User: The target is a Fido domain-containing protein from Candidatus Woesearchaeota.

Target sequence: MYNLKDLVRMNQEIGESGQLRDSSSITFALSLTKQKKSWLYELSYLIRSMLIDHPFVDGNKRTAYILCCLYFEDHQFSFQDELLVKTVHVIAKKNIQDINKIGRMILKCLMNND

Starting minibinder: NKAEKKLEKTMEKIFKKLPKSKRVFLKRDYKVLLKELKKAAKEKNIKKLLKTIEKFKKLISKSSGGGGSYRRLFRRLYSYIFLVLDDD

Predicted complex (target, then binder):
Amino acid sequence: MYNLKDLVRMNQEIGESGQLRDSSSITFALSLTKQKKSWLYELSYLIRSMLIDHPFVDGNKRTAYILCCLYFEDHQFSFQDELLVKTVHVIAKKNIQDINKIGRMILKCLMNND
Amino acid sequence: NKAEKKLEKTMEKIFKKLPKSKRVFLKRDYKVLLKELKKAAKEKNIKKLLKTIEKFKKLISKSSGGGGSYRRLFRRLYSYIFLVLDDD
């Protein structure tokens, strides 16, 4: 499970300050991850916060991509970077807010679905 | 522009992690991929950007003998596609 410090470090990793413009959305999403539901539930809420509510001053889409990568790698999932980049792009561009739809889109990035 | 520079610098950082002998051997291939990447970035063509990065990953993978240490830089490289597309 990732905490706020981890998300800040991811934002710094892609060359930004890690500075939060508004922490309310991401803090709420992090509180939901404490409900011990699935990893997909946790990731979906964090991704929605980053892509829709833009908690960081800059680099929200880049940070969301890195977060997905690290979640998959921590769980030893195989995935295609190309499909994940496209998925993050589509969620942001179409302003997709439905958690279940976001979760289904994230799942489609895993190679176990051939 | 800023996005093209970040892509180019990250790609160069990855290439420079190769031993000197490998860099000399692959210099032409690297320059071709760099040129392709810059063109794809100017066109803001996500499909070409992704394809060029995949070709570069394969070039590095074959030459490094399975360098897991490159993964962090490749994550960063892929992430800069969003900066090219003005999606940040």

Reply: All structures and binding outcomes here are computed, not measured.

User: The first design has tyrosine in place of Lys57, lysine in place of Arg71 and glutamate in place of Arg72. The originals form salt bridges with the target: Lys57 to Asp81, Arg71 to Glu73 and Asp81, and Arg72 to Glu13. What happens?

Reply: It scores far below the start. Binder Tyr57 has no lasting contact, Lys71 only grazes target Glu73, and Glu72 faces target Glu13. Trading salt bridges for repulsion on this acidic surface probably explains the drop.

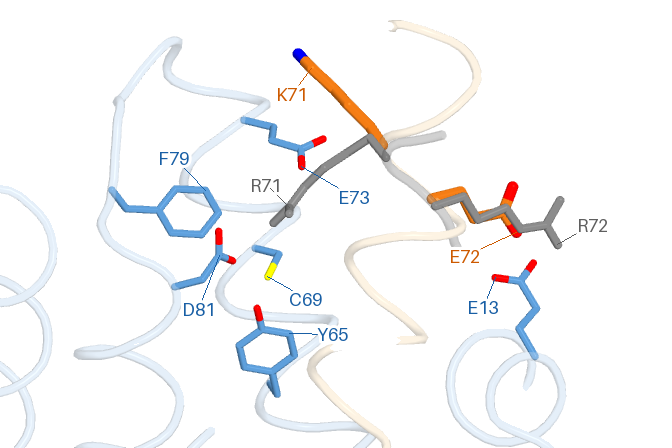
Lysine in place of Arg71 and glutamate in place of Arg72 near target Glu13, Glu73 and Asp81, with old side chains gray, new ones orange and target residues blue. Throughout, dashed lines are the polar contacts of just the one model drawn; the text goes by what most predictions agree on, which may be fewer bonds.

User: What about arginine in place of Ile46, lysine in place of Arg71 and glutamate in place of Arg75? Ile46 rests on target His89, while Arg75 touches target Cys69 and pairs with Glu73.

Reply: These mutations are predicted to destabilize the complex greatly. Arg46 hydrogen-bonds to target His89, but positions 71 and 75 lose their salt bridges, and Glu75 probably repels target Glu73.

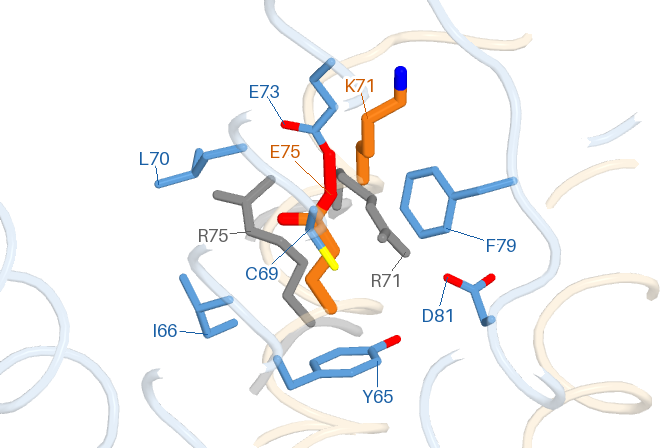
Glutamate in place of Arg75 and lysine in place of Arg71, near target Cys69 and Glu73.

User: And phenylalanine in place of both Glu54 and Tyr78, with arginine in place of Ile81? Glu54 lies near target Glu82, Tyr78 against target Tyr65, Asp81 and Val85, and Ile81 against that same valine.

Reply: The predicted effect is strongly negative. No reliable bound arrangement emerges, so contacts cannot explain it.

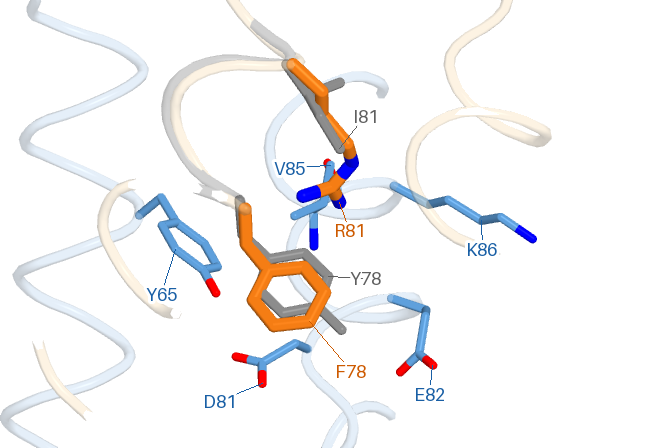
Phenylalanine in place of Tyr78 and arginine in place of Ile81, overlaid on the earlier pose near target Tyr65 and Val85.

User: How about valine in place of Leu50, aspartate in place of Arg71 and glutamine in place of Asp88? Leu50 touches target Glu82, Val85 and Lys86; terminal Asp88 pairs with target Arg62, near Asp58.

Reply: This is computed to be unfavorable. Val50 reaches only target Glu82, and the other two lose steady contact. Reduced packing and lost salt bridges may both contribute.

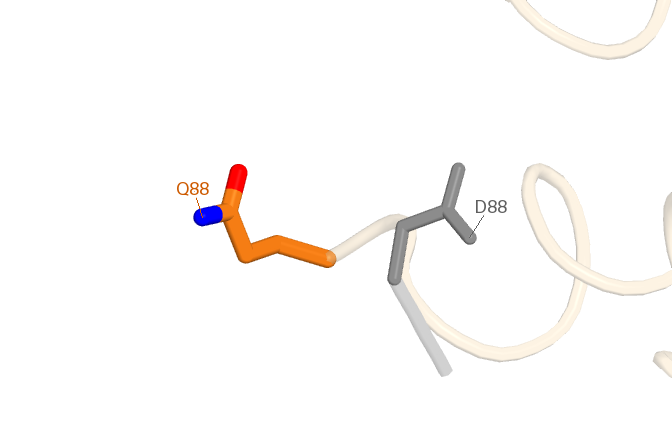
Glutamine in place of Asp88, with the old binder overlaid on the new pose.

User: What of leucine in place of Phe82 and valine in place of Leu85? Phe82 nestles among target Lys61, Arg62, Tyr65, Val85, Val88 and His89; Leu85 skims that histidine.

Reply: The design scores about level with the start, which stays the best design so far. Leu82 keeps those partners except Tyr65, and binder Val85 still skims the histidine. A smaller hydrophobic residue apparently can serve at position 82.

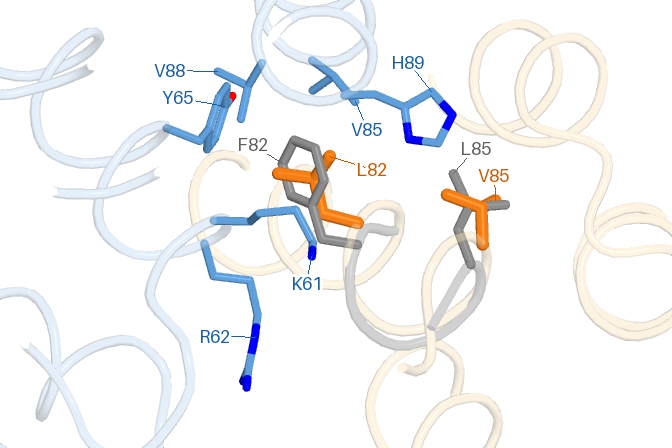
Leucine in place of Phe82 and valine in place of Leu85, near target Tyr65, Val88 and His89.

User: Next come glutamine in place of Arg72 and methionine in place of both Ile81 and Leu83. The originals touch target Glu13, Val85 and Arg62, respectively.

Reply: They are expected to reduce affinity sharply. Each keeps its partner, but Gln72 makes a hydrogen bond instead of a salt bridge. Binder Arg71 and Asp88 also lose bridges to target Asp81 and Arg62, suggesting an electrostatic cost.

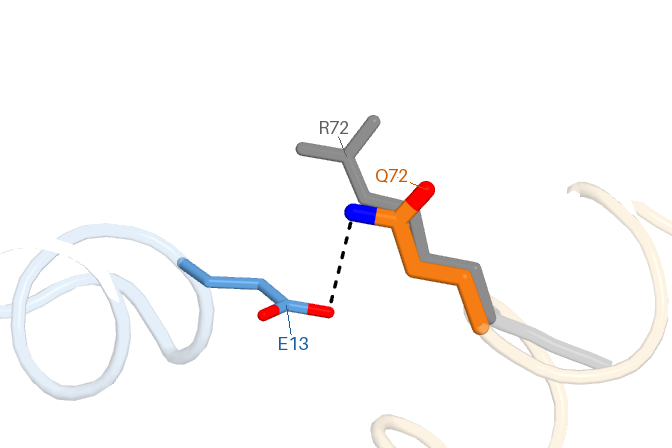
Glutamine in place of Arg72, beside target Glu13.

User: What about glutamate in place of Arg71, the partner of target Glu73 and Asp81, with valine in place of both Tyr78 and Ile81, which touch target Val85?

Reply: The predicted effect is roughly neutral, and the start is retained. Glu71 sits near target Glu73, and both valines largely miss target Val85. Binder Arg75 takes over from Arg72 in bridging to target Glu13. The contacts hardly explain this tolerance, which cautions against blaming position 71 alone for earlier losses.

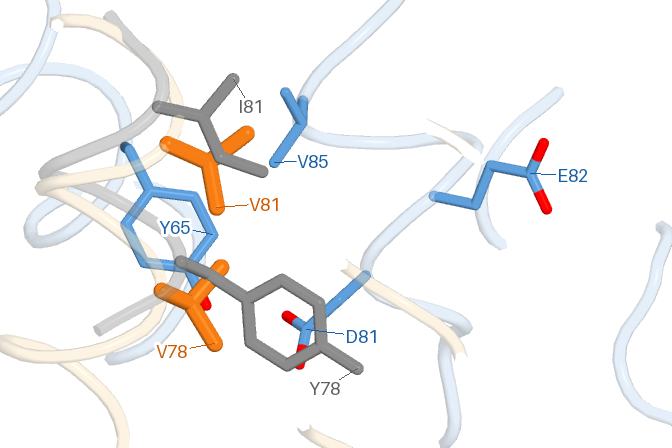
Valine in place of both Tyr78 and Ile81, near target Tyr65, Asp81 and Val85.

User: And lysine in place of Arg75, which pairs with target Glu73, plus leucine in place of Ile81, against target Val85?

Reply: The pair is computed to be highly unfavorable, conservative though it looks. Without a dependable pose, the cause remains unclear.

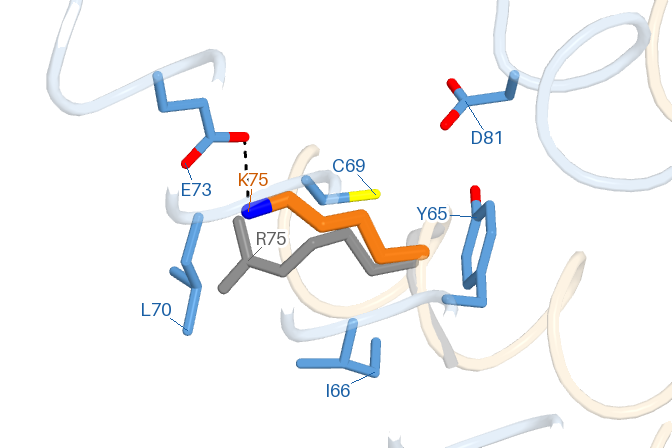
Lysine in place of Arg75, near target Cys69 and Glu73.

User: How do aspartate in place of Lys47 and asparagine in place of Asp88 fare? Lys47 has no regular partner, and Asp88 lies by target Asp58, Gly59 and Arg62.

Reply: They are predicted to stabilize the complex, and both carry forward in the best design so far. Asp47, on the third helix, forms a salt bridge with target Lys86, while Asn88 has no settled contact. The new charge pair, relief of repulsion from target Asp58, or both could be responsible.

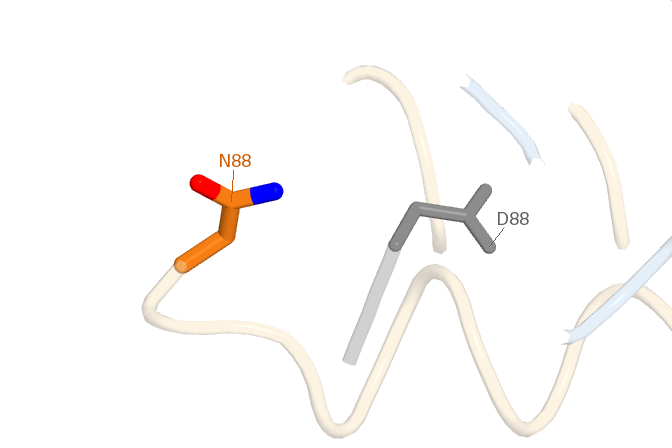
Asparagine in place of Asp88, with the old binder superimposed on the new pose.

User: From there, what about histidine in place of Arg71, threonine in place of Tyr80 and methionine in place of Leu85? Arg71 still bridges its acids, Tyr80 leans on target Arg62, and Leu85 grazes target His89.

Reply: This scores far below the best design so far. Met85 settles against target His89, but His71 only hydrogen-bonds to target Glu73, and Thr80 loses contact. Lost aromatic packing and salt bridges may outweigh the gain.

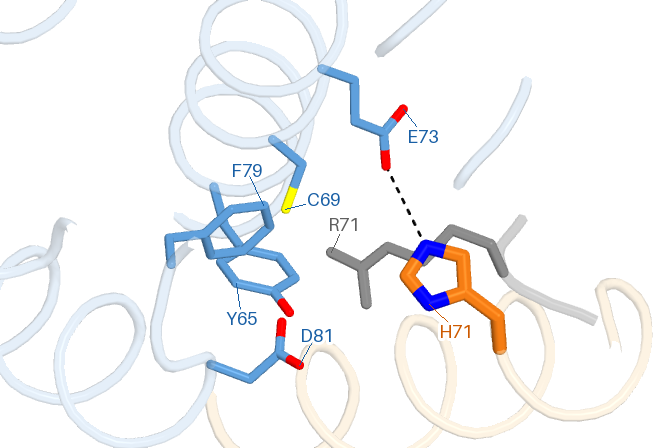
Histidine in place of Arg71, near target Glu73 and Asp81.

User: What about lysine in place of Ser69, alanine in place of Ser79 and glycine in place of Asp86? Ser69 has no steady partner, Ser79 sits against target Arg62 and Tyr65, and Asp86 pairs with target Lys61.

Reply: These are expected to enhance affinity, and all three join the best design so far. Ala79 keeps serine's neighbors, while Lys69 and Gly86 make no lasting contact. Binder Lys57 gains a bridge to target Glu82, Tyr80 reaches target Ile14, and Asn88 bonds to target Val57's backbone. Alanine may steady the fourth helix and glycine may let the tail settle, but neither is tested alone.

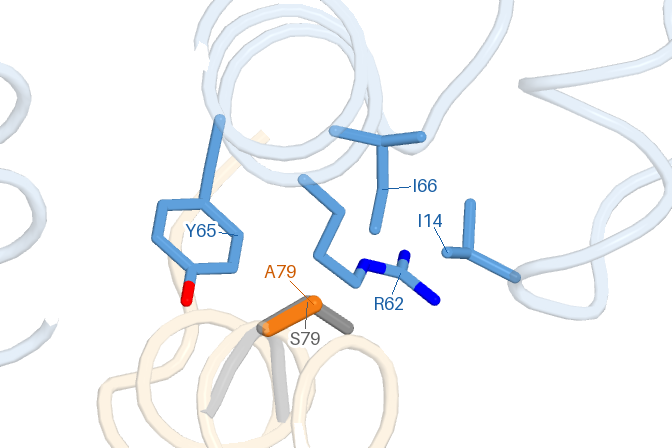
Alanine in place of Ser79, near target Arg62 and Tyr65.

User: And tryptophan in place of Ile81 with leucine in place of Asn88? Ile81 now just brushes target Val85, while Asn88 hydrogen-bonds with target Val57, Gly59, Asn60 and Lys61.

Reply: The predicted effect is negative. Trp81 lies against target Val85 and His89, but Leu88 only skims the target loop, and binder Asp47 loses its salt bridge. The loop's exposed backbone probably prefers a polar partner.

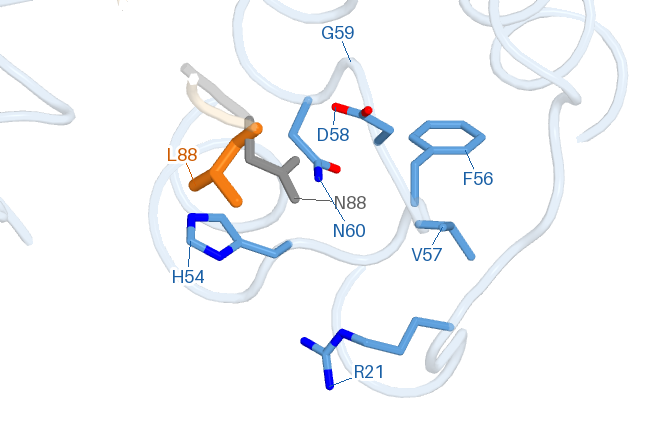
Leucine in place of Asn88, near target Val57, Gly59 and Asn60.

User: How about phenylalanine in place of both Lys6 and Arg76, with glutamate in place of Ile81? The originals lightly touch target Gly15, Glu13 and Val85, respectively.

Reply: A large reduction in affinity is expected. Phe6 finds no partner, though Phe76 meets target Glu13, Ile14 and Ile66. Glu81 puts a charge against hydrophobic target Val85, a plausible penalty, and binder Lys57 and Arg71 lose bridges to target Glu82 and Asp81.

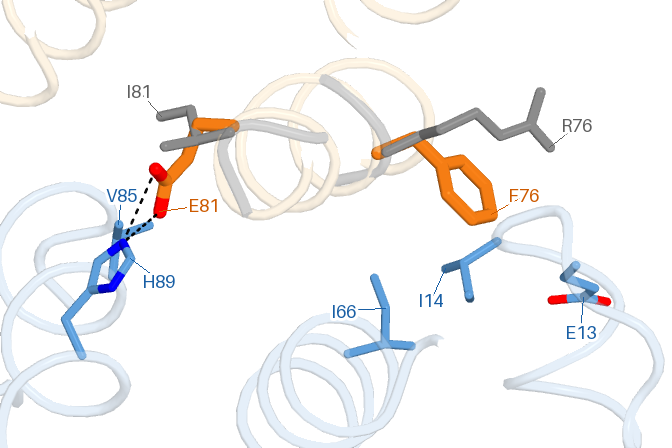
Phenylalanine in place of Arg76 and glutamate in place of Ile81, near target Glu13, Ile14 and Val85.

User: What of phenylalanine in place of Tyr78 and valine in place of Leu85? Tyr78 now also hydrogen-bonds to target Glu82, and Leu85 grazes target His89.

Reply: This is computed to be unfavorable. Binder Val85 grazes the same histidine, while Phe78 keeps most packing but loses target Glu82. The hydroxyl may matter in this pose, although the start, which lacks that bond, tolerates valine at 78 alongside other mutations.

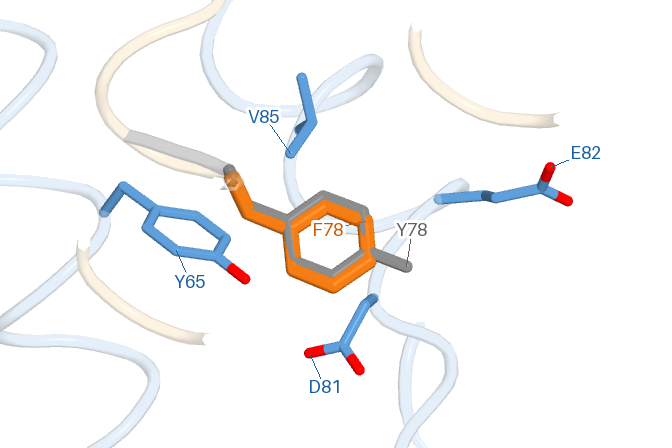
Phenylalanine in place of Tyr78, near target Tyr65 and Glu82.

User: And glutamate in place of Lys2 with arginine in place of Glu36? Neither original, on the first two helices, holds on to the target.

Reply: Predicted affinity is essentially unchanged, and neither mutation is kept. The new residues also lack steady contacts, which probably explains it.

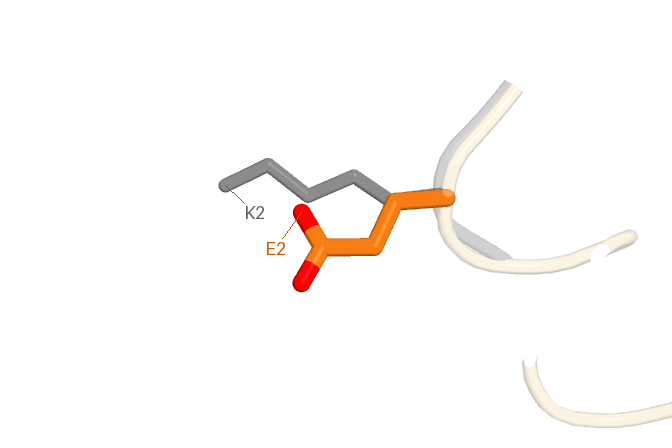
Glutamate in place of Lys2, with no target residue nearby.

User: What if phenylalanine in place of Tyr78 comes with proline in place of Asp87? Tyr78 bonds to target Glu82, and Asp87 pairs with target Lys61.

Reply: That is predicted to destabilize the complex greatly. Both interactions vanish, and Pro87 makes no regular contact. The drop exceeds that of the preceding Phe78 design, suggesting a cost from the lost charge or a stiffer tail.

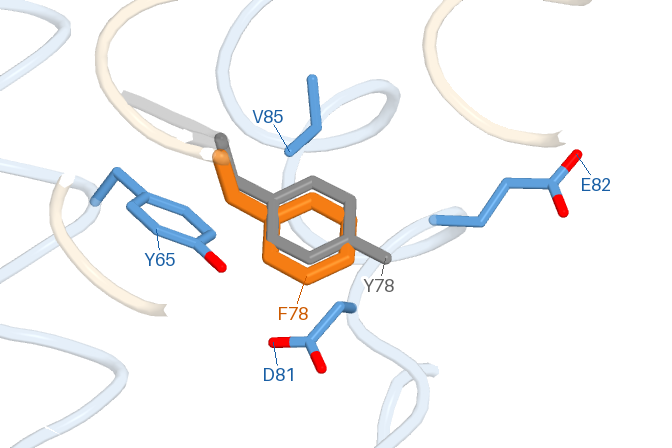
Phenylalanine in place of Tyr78, beside target Asp81, Glu82 and Val85.

User: How about leucine in place of Lys6, glutamate in place of Arg71 and asparagine in place of Asp87? Lys6 brushes target Gly15, Arg71 bridges target Glu73 and Asp81, and Asp87 bridges target Lys61.

Reply: It scores far below the best design so far. Leu6 has no partner, Glu71 faces target Glu73, and Asn87 touches target Lys61 without a salt bridge. Since an earlier design tolerates Glu71, the lost charge at 87 is a reasonable suspect, though binder Tyr78 also loses its hydrogen bond.

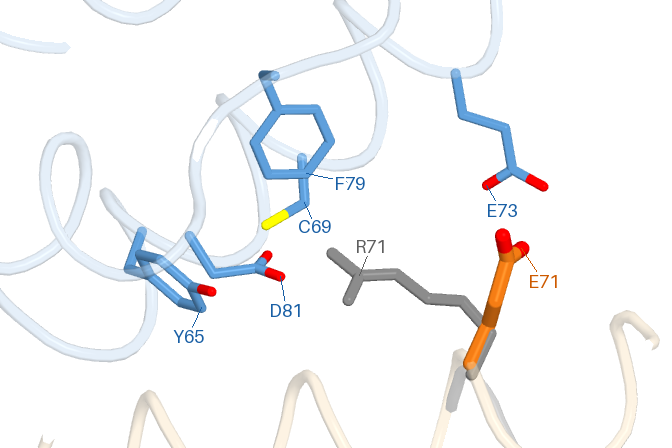
Glutamate in place of Arg71, near target Glu73 and Asp81.

User: And isoleucine in place of Thr52 with lysine in place of Ser61? Both lie on the third helix without steady target contacts.

Reply: The predicted effect is negative. Neither new residue engages the target, so the cause is presumably indirect: binder Ile46 leaves target His89, and binder Lys57 and Tyr78 lose their bonds to target Glu82.

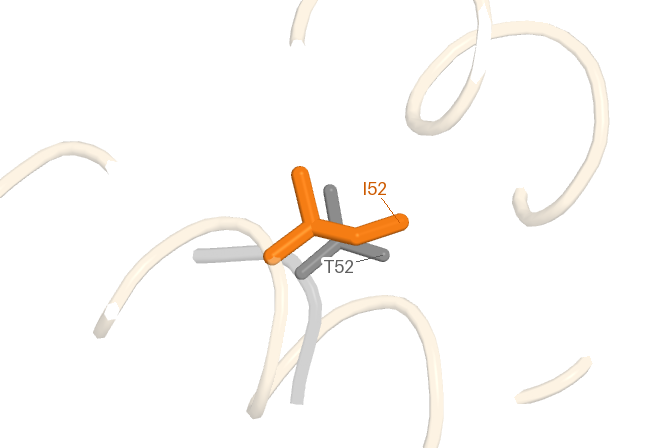
Isoleucine in place of Thr52, with no target residue nearby.

User: Which design is best overall, and what does this target want?

Reply: The best has Asp47, Lys69, Ala79, Gly86 and Asn88, and scores far above the start.

Final sequence: NKAEKKLEKTMEKIFKKLPKSKRVFLKRDYKVLLKELKKAAKEKNIDKLLKTIEKFKKLISKSSGGGGKYRRLFRRLYAYIFLVLGDN

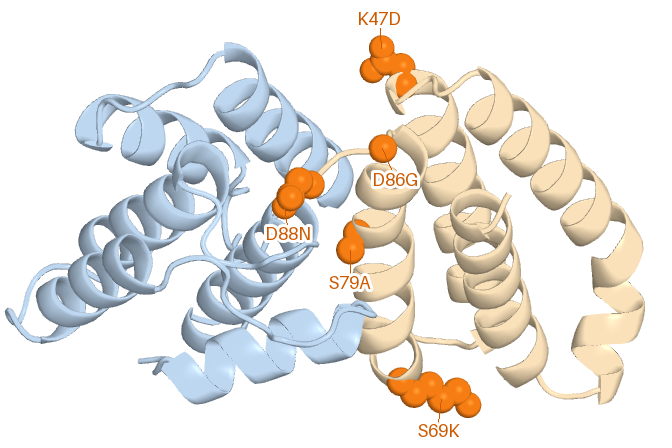
The final complex, with the target pale blue, the binder pale orange and side chains that differ from the start as orange spheres.

The predictions favor positive binder residues facing the target's acids: Lys57 at Asp81 and Glu82, Arg72 at Glu13, Arg75 at Glu73 and, less consistently, Arg71 at Glu73 and Asp81. Aspartates at 47 and 87 complement target Lys86 and Lys61.

For packing, they favor Leu50 and a fourth helix bearing Tyr78, a small residue at 79, Tyr80 and a hydrophobic residue at 82, together covering target Arg62, Tyr65 and Val85. In the tail, they favor flexible Gly86 and polar Asn88, which meets the target backbone around Gly59.

They disfavor designs with acids at 72, 75 or 81, an uncharged residue at 87 or leucine at 88, and extra hydrophobic contact does not appear to repay lost polar bonds. Because every design combines mutations, each preference for a single position remains an inference.